The antibody in this study covers a mostly helical surface of an ArsR family transcriptional regulator from a Nitrospirota bacterium, where hydrophobic side chains lie among glutamines, a few charged residues and short loops. Every structure and every effect on binding described here comes from a computer model's assessment of the interface, and none is measured.

The target's sequence: MTIEEKIRMTARCLKALAHPTRLQIVAVLADKEMSVQQMTQSLNLSQSSMSQHLNLLKDRNALHSRREGSQVFYRVRDKKILKLIDLMHEIFGSPKR

The starting antibody's variable domains: VH: QVQLQESGPGLVAPSQSLSITCTVSGFSLTSYGVNWVRQPPGKGLEWLGMILSDGSTYYNSALKSRLSISKDNSKSQVFLKMNSLHTDDTARYYCAREGQIRLDYWGQGTTVTVSS VL: DIVLTQSPASLSASVGETVTITCRASGNIRFLLAWYQQKQGKSPQLLVYYASYLADGVPSRFSGSGSGTQYSLKINSLQPDDFGSYYCQHNNGLTATFGGGTKLEIK

Folding the sequences together gives this model.
């Protein structure tokens, strides 16, 4: 993979994370797996809206999915994505001197 | 108009089982989950568990062995059962609707006293 | 399991004052925090969700803030109707827990 391809993949992933609803999805997932139905209920979104967000996050390598029977479960693909988001929150949440 | 109403036995003897019914209106149990929360007299709120729209249940780990939550979607009812009651289980019991990571509507609660 | 520690456990304040109640989590809860108000003899009512969003009908003198493990509820210009107990709650999408509560009394 070239340097240019890595930069483009990174930008696409960051674009997928740059949405309040998708940040909430990542926060709820945290270190665990959740089914599409669990997330739909927790975030009170329509199934079509949830599916669109999850597909975008998966396609841009922010989430990983697995099938178990008739259910699909999602998790954050790499804990470093959570750490990136946590660092961003620390920047905005820190008291200013 | 969203409403939840708890109905329980009032007084129960120790070692017996508690059964409380939450009757809901203004929303469907196939669309929203319901949580159970209790409050001992003069004390804070304690989350007991919830049932999601698909029927999946989740419980407070400290109480899981004694709790069972179920529902009847067609009757708009959610049921809480707690076994092996102690006097410490005396509390006001609430059901509340699971919104988007929040309890947006609450019942008035029902008081259950565990005493001989 | 996440433990929420509220402080102070109780406080007294006068009408017109501004108060701040804090909620500390034992681990990073990423804004998954709600605040509830319970007036004496009444059911709890939702005030704030996702750390900072006001529930419908809640006056703007209430505000939530914080991130990571540290969260606060601020009440500007206290009104007589604001006295009661306040609870923070974390919900991870599957399970939930409450803080120990803060009782706000009229001075």
């Amino acid at each position: 993979m070239t340097i240019e391809e890595k930069i483009r993949m990174t930008a696409r992933c960051l674009k997928a994370l740059a949405h309040p609803t998708r940040l909430q999805i990542v926060a709820v997932l945290a270190d665990k797996e959740m089914s599409v139905q669990q997330m739909t209920q927790s975030l009170n979104l329509s199934q079509s809206s949830m599916s669109q967000h999850l597909n975008l996050l998966k396609d841009r390598n922010a989430l990983h999915s697995r099938r178990e029977g008739s259910q699909v479960f999602y998790r954050v693909r790499d804990k470093k994505i959570l750490k990136l988001i946590d660092l961003m929150h620390e920047i905005f949440g820190s008291p200013k001197r | 108009q969203v409403q939840l109403q708890e109905s329980g036995p009032g007084l129960v003897a120790p070692s017996q089982s508690l059964s409380i019914t939450c009757t809901v209106s203004g929303f469907s149990l196939t669309s929203y989950g319901v949580n159970w929360v209790r409050q001992p007299p003069g004390k804070g709120l304690e989350w007991l568990g919830m049932i999601l729209s698909d029927g999946s249940t989740y419980y407070n780990s400290a109480l899981k062995s004694r709790l069972s939550i179920s529902k009847d979607n067609s009757k708009s009812q959610v049921f809480l059962k707690m076994n092996s009651l102690h006097t410490d289980d005396t509390a006001r019991y609430y059901c509340a609707r699971e919104g988007q990571i929040r309890l947006d509507y609450w019942g008035q609660g029902t008081t259950v006293t565990v005493s001989s | 399991d996440i433990v929420l520690t509220q402080s102070p456990a109780s406080l007294s304040a006068s009408v017109g004052e501004t108060v701040t109640i804090t909620c500390r989590a034992s681990g990073n809860i990423r804004f998954l925090l709600a605040w509830y108000q319970q007036k004496q003899g009444k059911s709890p009512q939702l005030l704030v969700y996702y750390a900072s969003y006001l529930a419908d009908g809640v006056p703007s003198r209430f505000s939530g803030s914080g991130s990571g493990t540290q969260y606060s509820l601020k009440i500007n210009s206290l009104q007589p109707d604001d006295f009661g107990s306040y609870y923070c709650q974390h919900n991870n999408g599957l399970t939930a827990t409450f803080g120990g509560g803060t009782k706000l009394e009229i001075k």

Numbering runs sequentially along each chain and follows no antibody convention. Each mutant is made from, and compared with, the best design so far, called the template.

What happens with proline in place of light-chain Tyr50, in CDR-L2? Computed binding stays about level, and the template is kept. The tyrosine rests against the target's Gln24, whereas proline finds no lasting partner, so this contact appears dispensable.

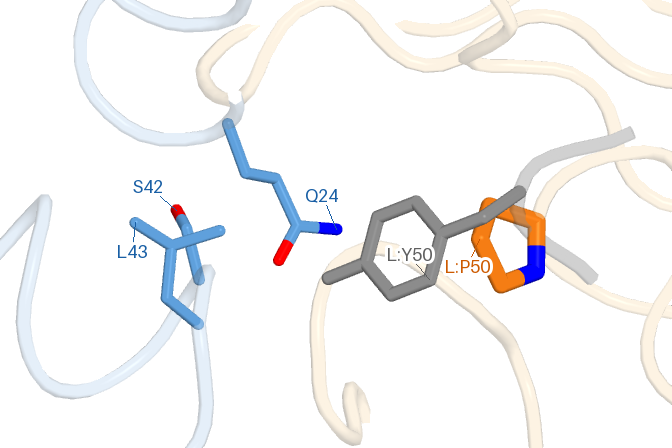
Proline in place of light-chain Tyr50, with the old side chain gray, the new one orange, and target Gln24, Ser42 and Leu43 blue. Each close-up shows one of several predicted models, with close polar atoms joined by dashes; the text follows the consensus of the predictions, so the two can differ.

How does lysine in place of light-chain Arg30, in CDR-L1, fare? Computed binding goes down sharply. Arginine lies against target Ala27 and forms a salt bridge with Asp86, while the mutant cannot be reliably placed on the target. Keeping the positive charge is evidently not enough, though the contacts cannot say why. Arginine stays.

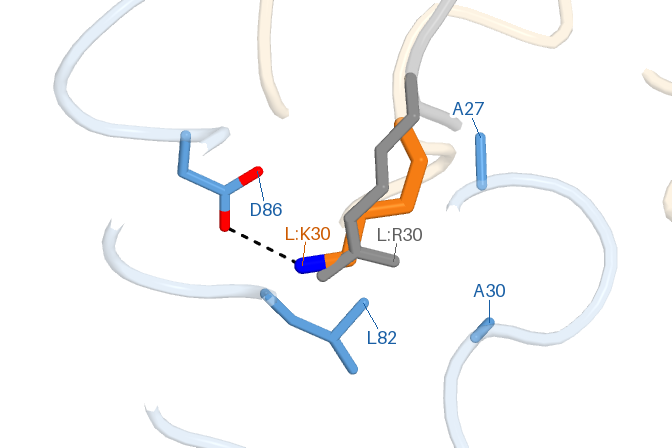
Lysine in place of light-chain Arg30, near target Ala27, Ala30, Leu82 and Asp86.

What follows from three heavy-chain substitutions: leucine in place of Tyr58 in CDR-H2, and glutamine in place of Gly99 with leucine in place of Ile101 in CDR-H3? Computed binding hardly moves, so none is adopted. Position 58 gives up a hydrogen bond to target Gln38, and Gln99 only grazes target Asn44. Leu101 still leans on target Ser42 but lacks isoleucine's backbone hydrogen bond there and its contact with target Val28. Light-chain Gly93 also loses its bond to Ser42. What offsets these losses is unclear.

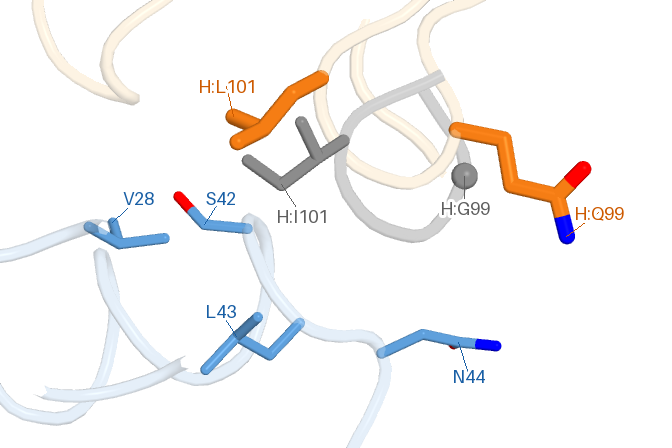
Leucine in place of heavy-chain Ile101 and glutamine in place of Gly99, near target Val28, Ser42, Leu43 and Asn44.

What if leucine in place of heavy-chain Ile101 comes instead with glutamine in place of heavy-chain Leu52, in CDR-H2, and histidine in place of light-chain Arg30? Computed binding goes up, and this mutant becomes the template. Histidine trades the salt bridge to target Asp86 for a hydrogen bond and nestles among target Ala27, Ala30 and Leu82, a patch that may suit a compact ring. Gln52 retains the contact with target Gln41, and Leu101 meets target Ser42 and Leu43. Heavy-chain Asp54 gains hydrogen bonds to target Gln37 and Gln41, while heavy-chain Gln100 lets go of Leu43. No single substitution can be credited.

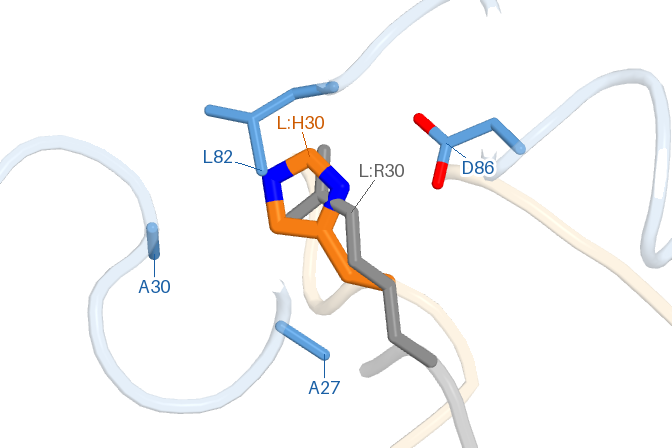
Histidine in place of light-chain Arg30, near target Ala27, Ala30, Leu82 and Asp86.

What comes of combining valine in place of heavy-chain Leu101, aspartate in place of light-chain Leu32 in CDR-L1, and tryptophan in place of light-chain Tyr50? Computed binding goes far down, and the template stands. The old residues touch target Ser42 and Leu43, Ala27 and Val28, and Gln24, respectively, but the mutant yields no trustworthy complex. A charge facing nonpolar Ala27 and Val28 is a plausible cause, although the three effects cannot be separated.

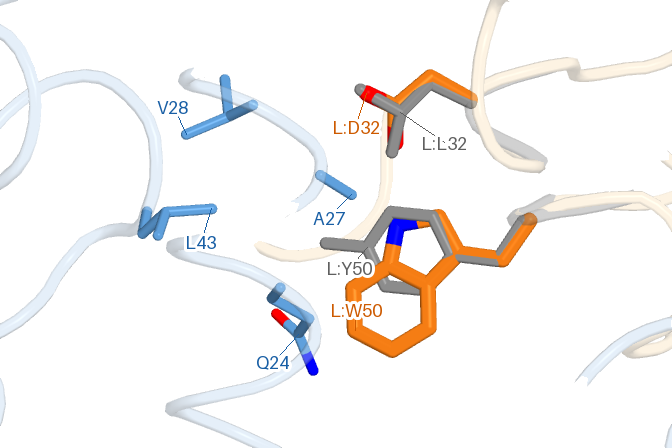
Tryptophan in place of light-chain Tyr50 and aspartate in place of Leu32, overlaid on the template's pose near target Gln24, Ala27, Val28 and Leu43.

What does glycine in place of heavy-chain Ser53 do in CDR-H2? Computed binding goes up, and the glycine joins the template. Both residues hydrogen-bond to target Gln41 through the backbone, so the contacts do not explain the gain. Glycine's flexibility may let the loop settle more comfortably.

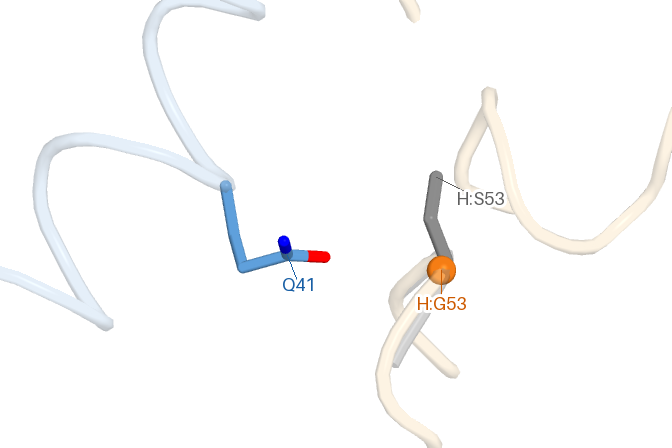
Glycine in place of heavy-chain Ser53, beside target Gln41.

And next door, with phenylalanine in place of heavy-chain Asp54? Computed binding goes down steeply, so aspartate is retained. It hydrogen-bonds to target Gln37 and, through its backbone, to Gln41, whereas phenylalanine merely brushes these two and Thr40. Bonds from heavy-chain Gln100 to target Asn44 and from light-chain Tyr50 to target Gln24 also vanish. A bulky nonpolar ring probably fits this polar spot poorly.

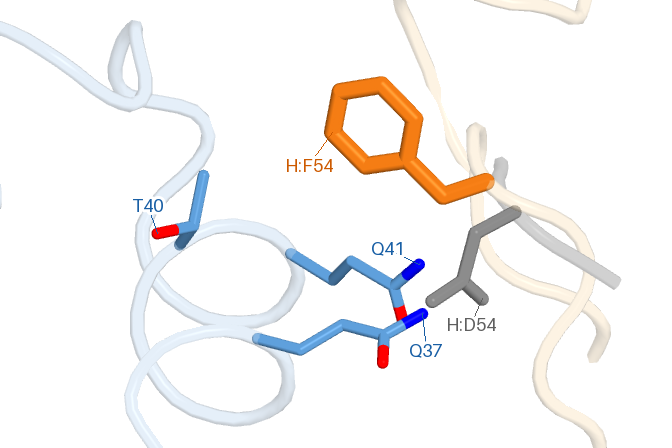
Phenylalanine in place of heavy-chain Asp54, near target Gln37, Thr40 and Gln41.

What is the effect of glycine in place of heavy-chain Ser31, in CDR-H1? Computed binding is essentially unchanged, and serine remains. The hydrogen bond to target Asn44 comes from the backbone, which glycine supplies equally well.

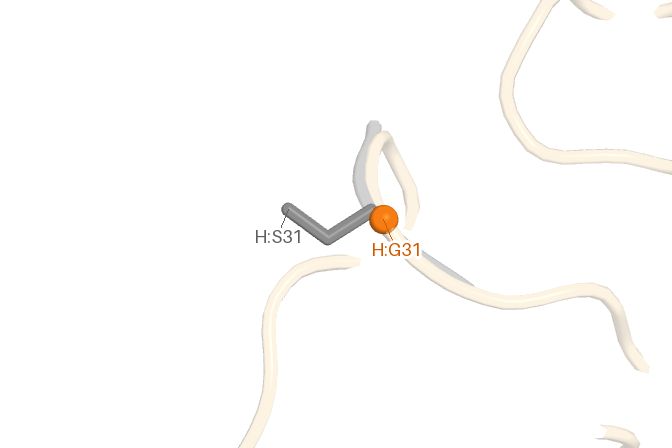
Glycine in place of heavy-chain Ser31, with no target residue close enough to be drawn.

How about asparagine in place of heavy-chain Asp54, leucine in place of light-chain His30, and isoleucine in place of light-chain Tyr50? Together they leave computed binding about where it was, and they are not carried forward. Their hydrogen bonds to target Gln37, Asp86 and Gln24, respectively, disappear. Yet Asn54 preserves the backbone bond and packing with target Gln41, and Leu30 still fits against target Ala27, Ala30 and Leu82. Shape may matter more here than those side-chain bonds.

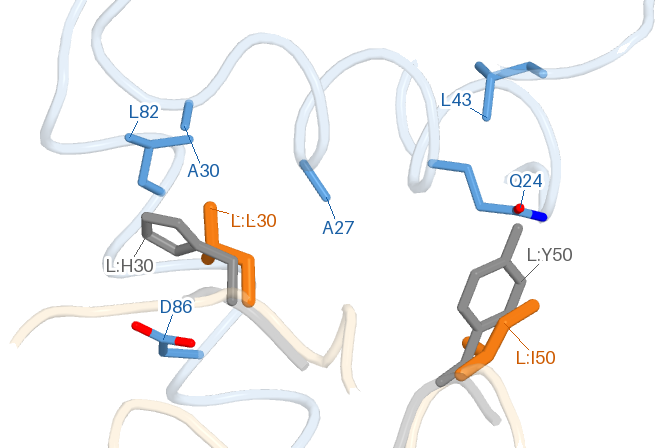
Leucine in place of light-chain His30 and isoleucine in place of Tyr50, near target Gln24, Ala27, Ala30, Leu43, Leu82 and Asp86.

What happens with tyrosine in place of heavy-chain Gly99? Computed binding goes up, making this the template. Glycine scarcely reaches target Asn44, while tyrosine packs against it, plausibly because a flat ring offers the amide a broad surface. Heavy-chain Gln100 also regains its hydrogen bond to the backbone of target Leu43.

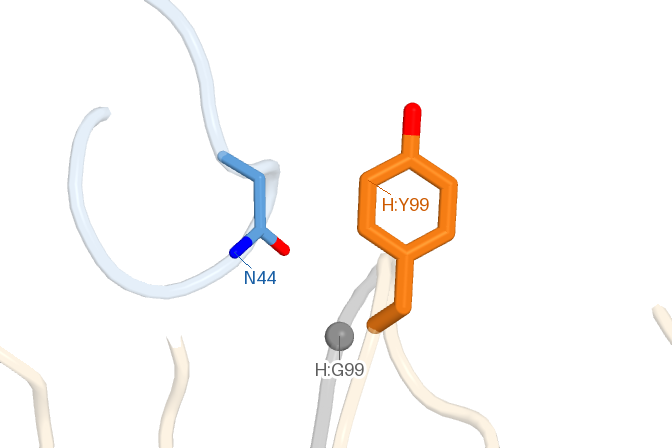
Tyrosine in place of heavy-chain Gly99, beside target Asn44.

How does phenylalanine do in place of light-chain Leu32? Computed binding goes down, and leucine stays. The ring keeps the contact with target Ala27 and adds Val28, but light-chain Phe31 exchanges target Ala27 for Asp86, and heavy-chain Leu101 loses target Leu43. The extra bulk seems to displace its neighbours.

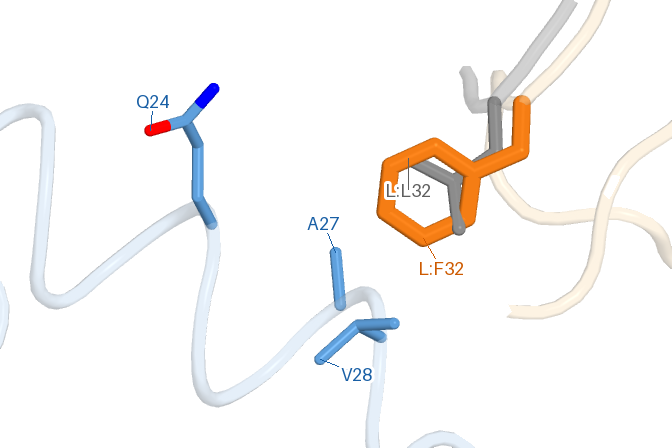
Phenylalanine in place of light-chain Leu32, near target Gln24, Ala27 and Val28.

What about arginine in place of heavy-chain Tyr99? Computed binding goes down by a large margin, so the template keeps tyrosine. Close packing on target Asn44 dwindles to a glancing touch, much as glutamine gave earlier. Length apparently cannot replace the ring, though this contact alone may not explain so large a drop.

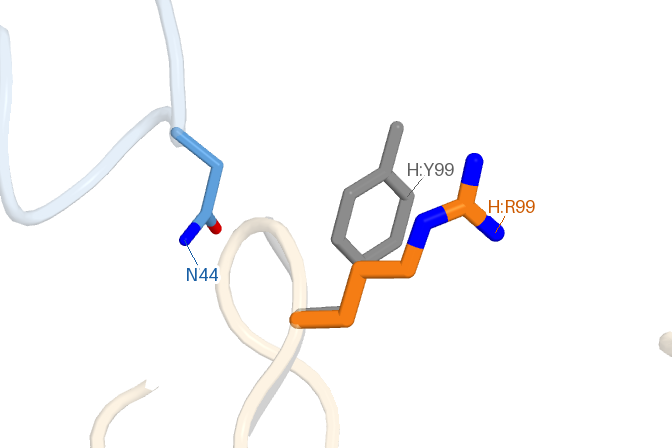
Arginine in place of heavy-chain Tyr99, beside target Asn44.

What results from alanine in place of heavy-chain Leu101, isoleucine in place of light-chain Leu32, and glycine in place of light-chain Tyr50? Computed binding goes down, and the mutant is set aside. Leu101 spans target Val28, Ser42 and Leu43, but alanine only skims Ser42. Ile32 still meets target Ala27, while Gly50 abandons target Gln24. Light-chain Gly93 loses its bond to target Ser42, although new contacts form with target Gln24, Lys32 and Glu90. Since position 50 has tolerated other substitutions, lost packing at 101 is the likeliest cause, but it is not isolated.

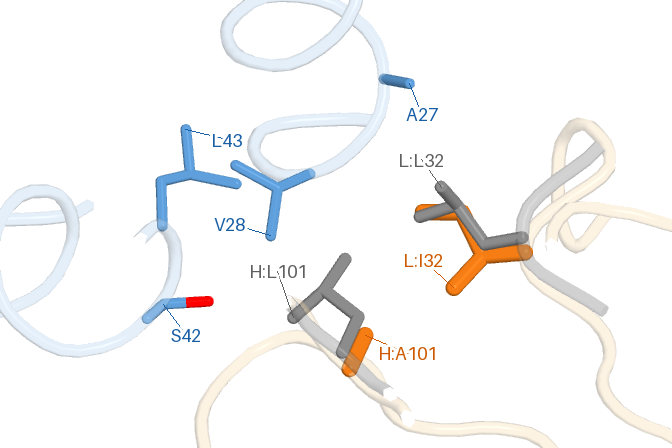
Alanine in place of heavy-chain Leu101 and isoleucine in place of light-chain Leu32, near target Ala27, Val28, Ser42 and Leu43.

What does asparagine do in place of heavy-chain Gln100, in CDR-H3? Computed binding holds roughly steady, and the template is unchanged. The shorter amide hydrogen-bonds to target Gln24 instead of the Leu43 backbone, while still touching Leu43 and bonding to Asn44. In the light chain, Ser67 gains a bond to target Glu90 as Tyr50 and Gly93 lose theirs to target Gln24 and Ser42. These exchanges may cancel.

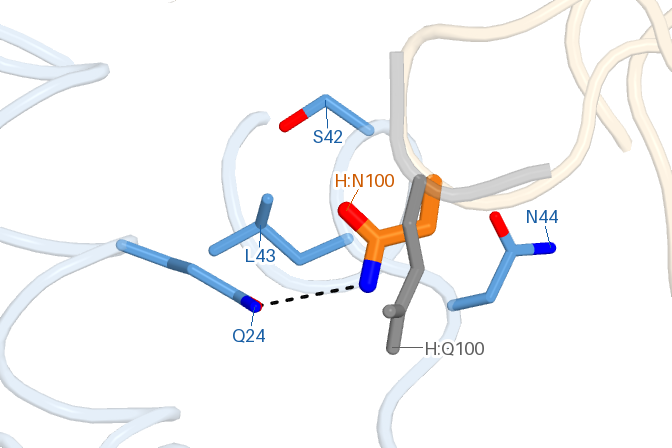
Asparagine in place of heavy-chain Gln100, near target Gln24, Ser42, Leu43 and Asn44.

And with serine in place of light-chain Phe31, in CDR-L1? There is little change in computed binding, so phenylalanine is kept. The ring contacts target Ala27, Ile85 and His89, and serine only His89. Light-chain Tyr50 drops its bond to target Gln24 and comes to rest on His89, which may compensate.

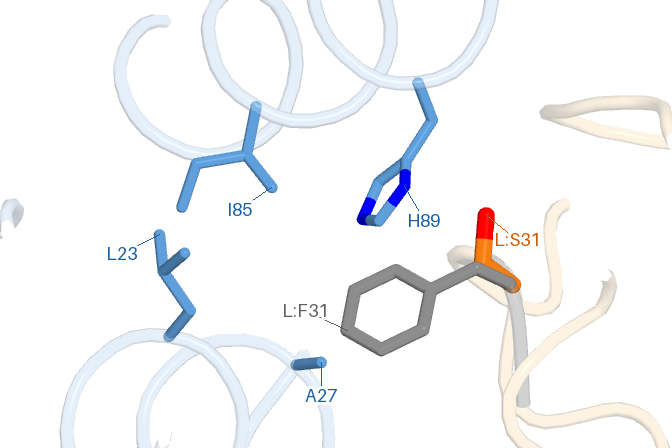
Serine in place of light-chain Phe31, near target Leu23, Ala27, Ile85 and His89.

The best design carries heavy-chain Gln52, Gly53, Tyr99 and Leu101 with light-chain His30, and its computed binding is far above that of the starting antibody.

Its sequence: VH: QVQLQESGPGLVAPSQSLSITCTVSGFSLTSYGVNWVRQPPGKGLEWLGMIQGDGSTYYNSALKSRLSISKDNSKSQVFLKMNSLHTDDTARYYCAREYQLRLDYWGQGTTVTVSS VL: DIVLTQSPASLSASVGETVTITCRASGNIHFLLAWYQQKQGKSPQLLVYYASYLADGVPSRFSGSGSGTQYSLKINSLQPDDFGSYYCQHNNGLTATFGGGTKLEIK

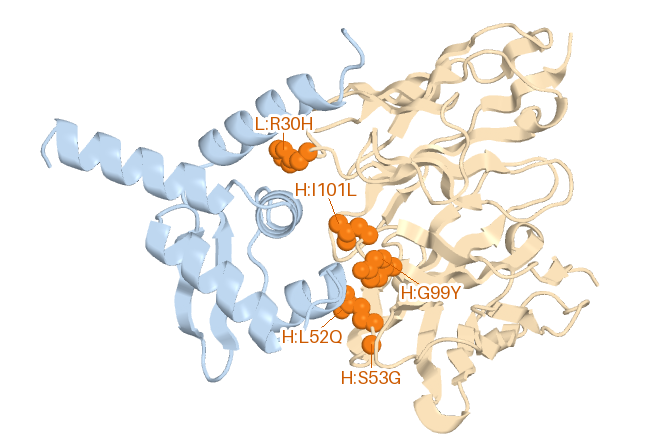
The whole final complex, with the target pale blue, the antibody pale orange, and the side chains that differ from the start as orange spheres.

The predictions favor a heavy chain that fits closely along the target from Gln37 to Asn44. That means glycine at heavy-chain 53, a small polar residue at 54 against target Gln41, tyrosine at 99 against target Asn44, either amide at 100, and a leucine-sized hydrophobic residue at 101 over target Val28, Ser42 and Leu43. On the light chain, they favor histidine or leucine at 30 beside target Ala30 and Leu82, and leucine at 32 against target Ala27, while positions 31 and 50 are more forgiving. They disfavor phenylalanine at heavy-chain 54 or light-chain 32, arginine at heavy-chain 99 and lysine at light-chain 30. Less certainly, because the evidence comes from combined substitutions, they also weigh against shrinking heavy-chain 101 or putting a negative charge at light-chain 32.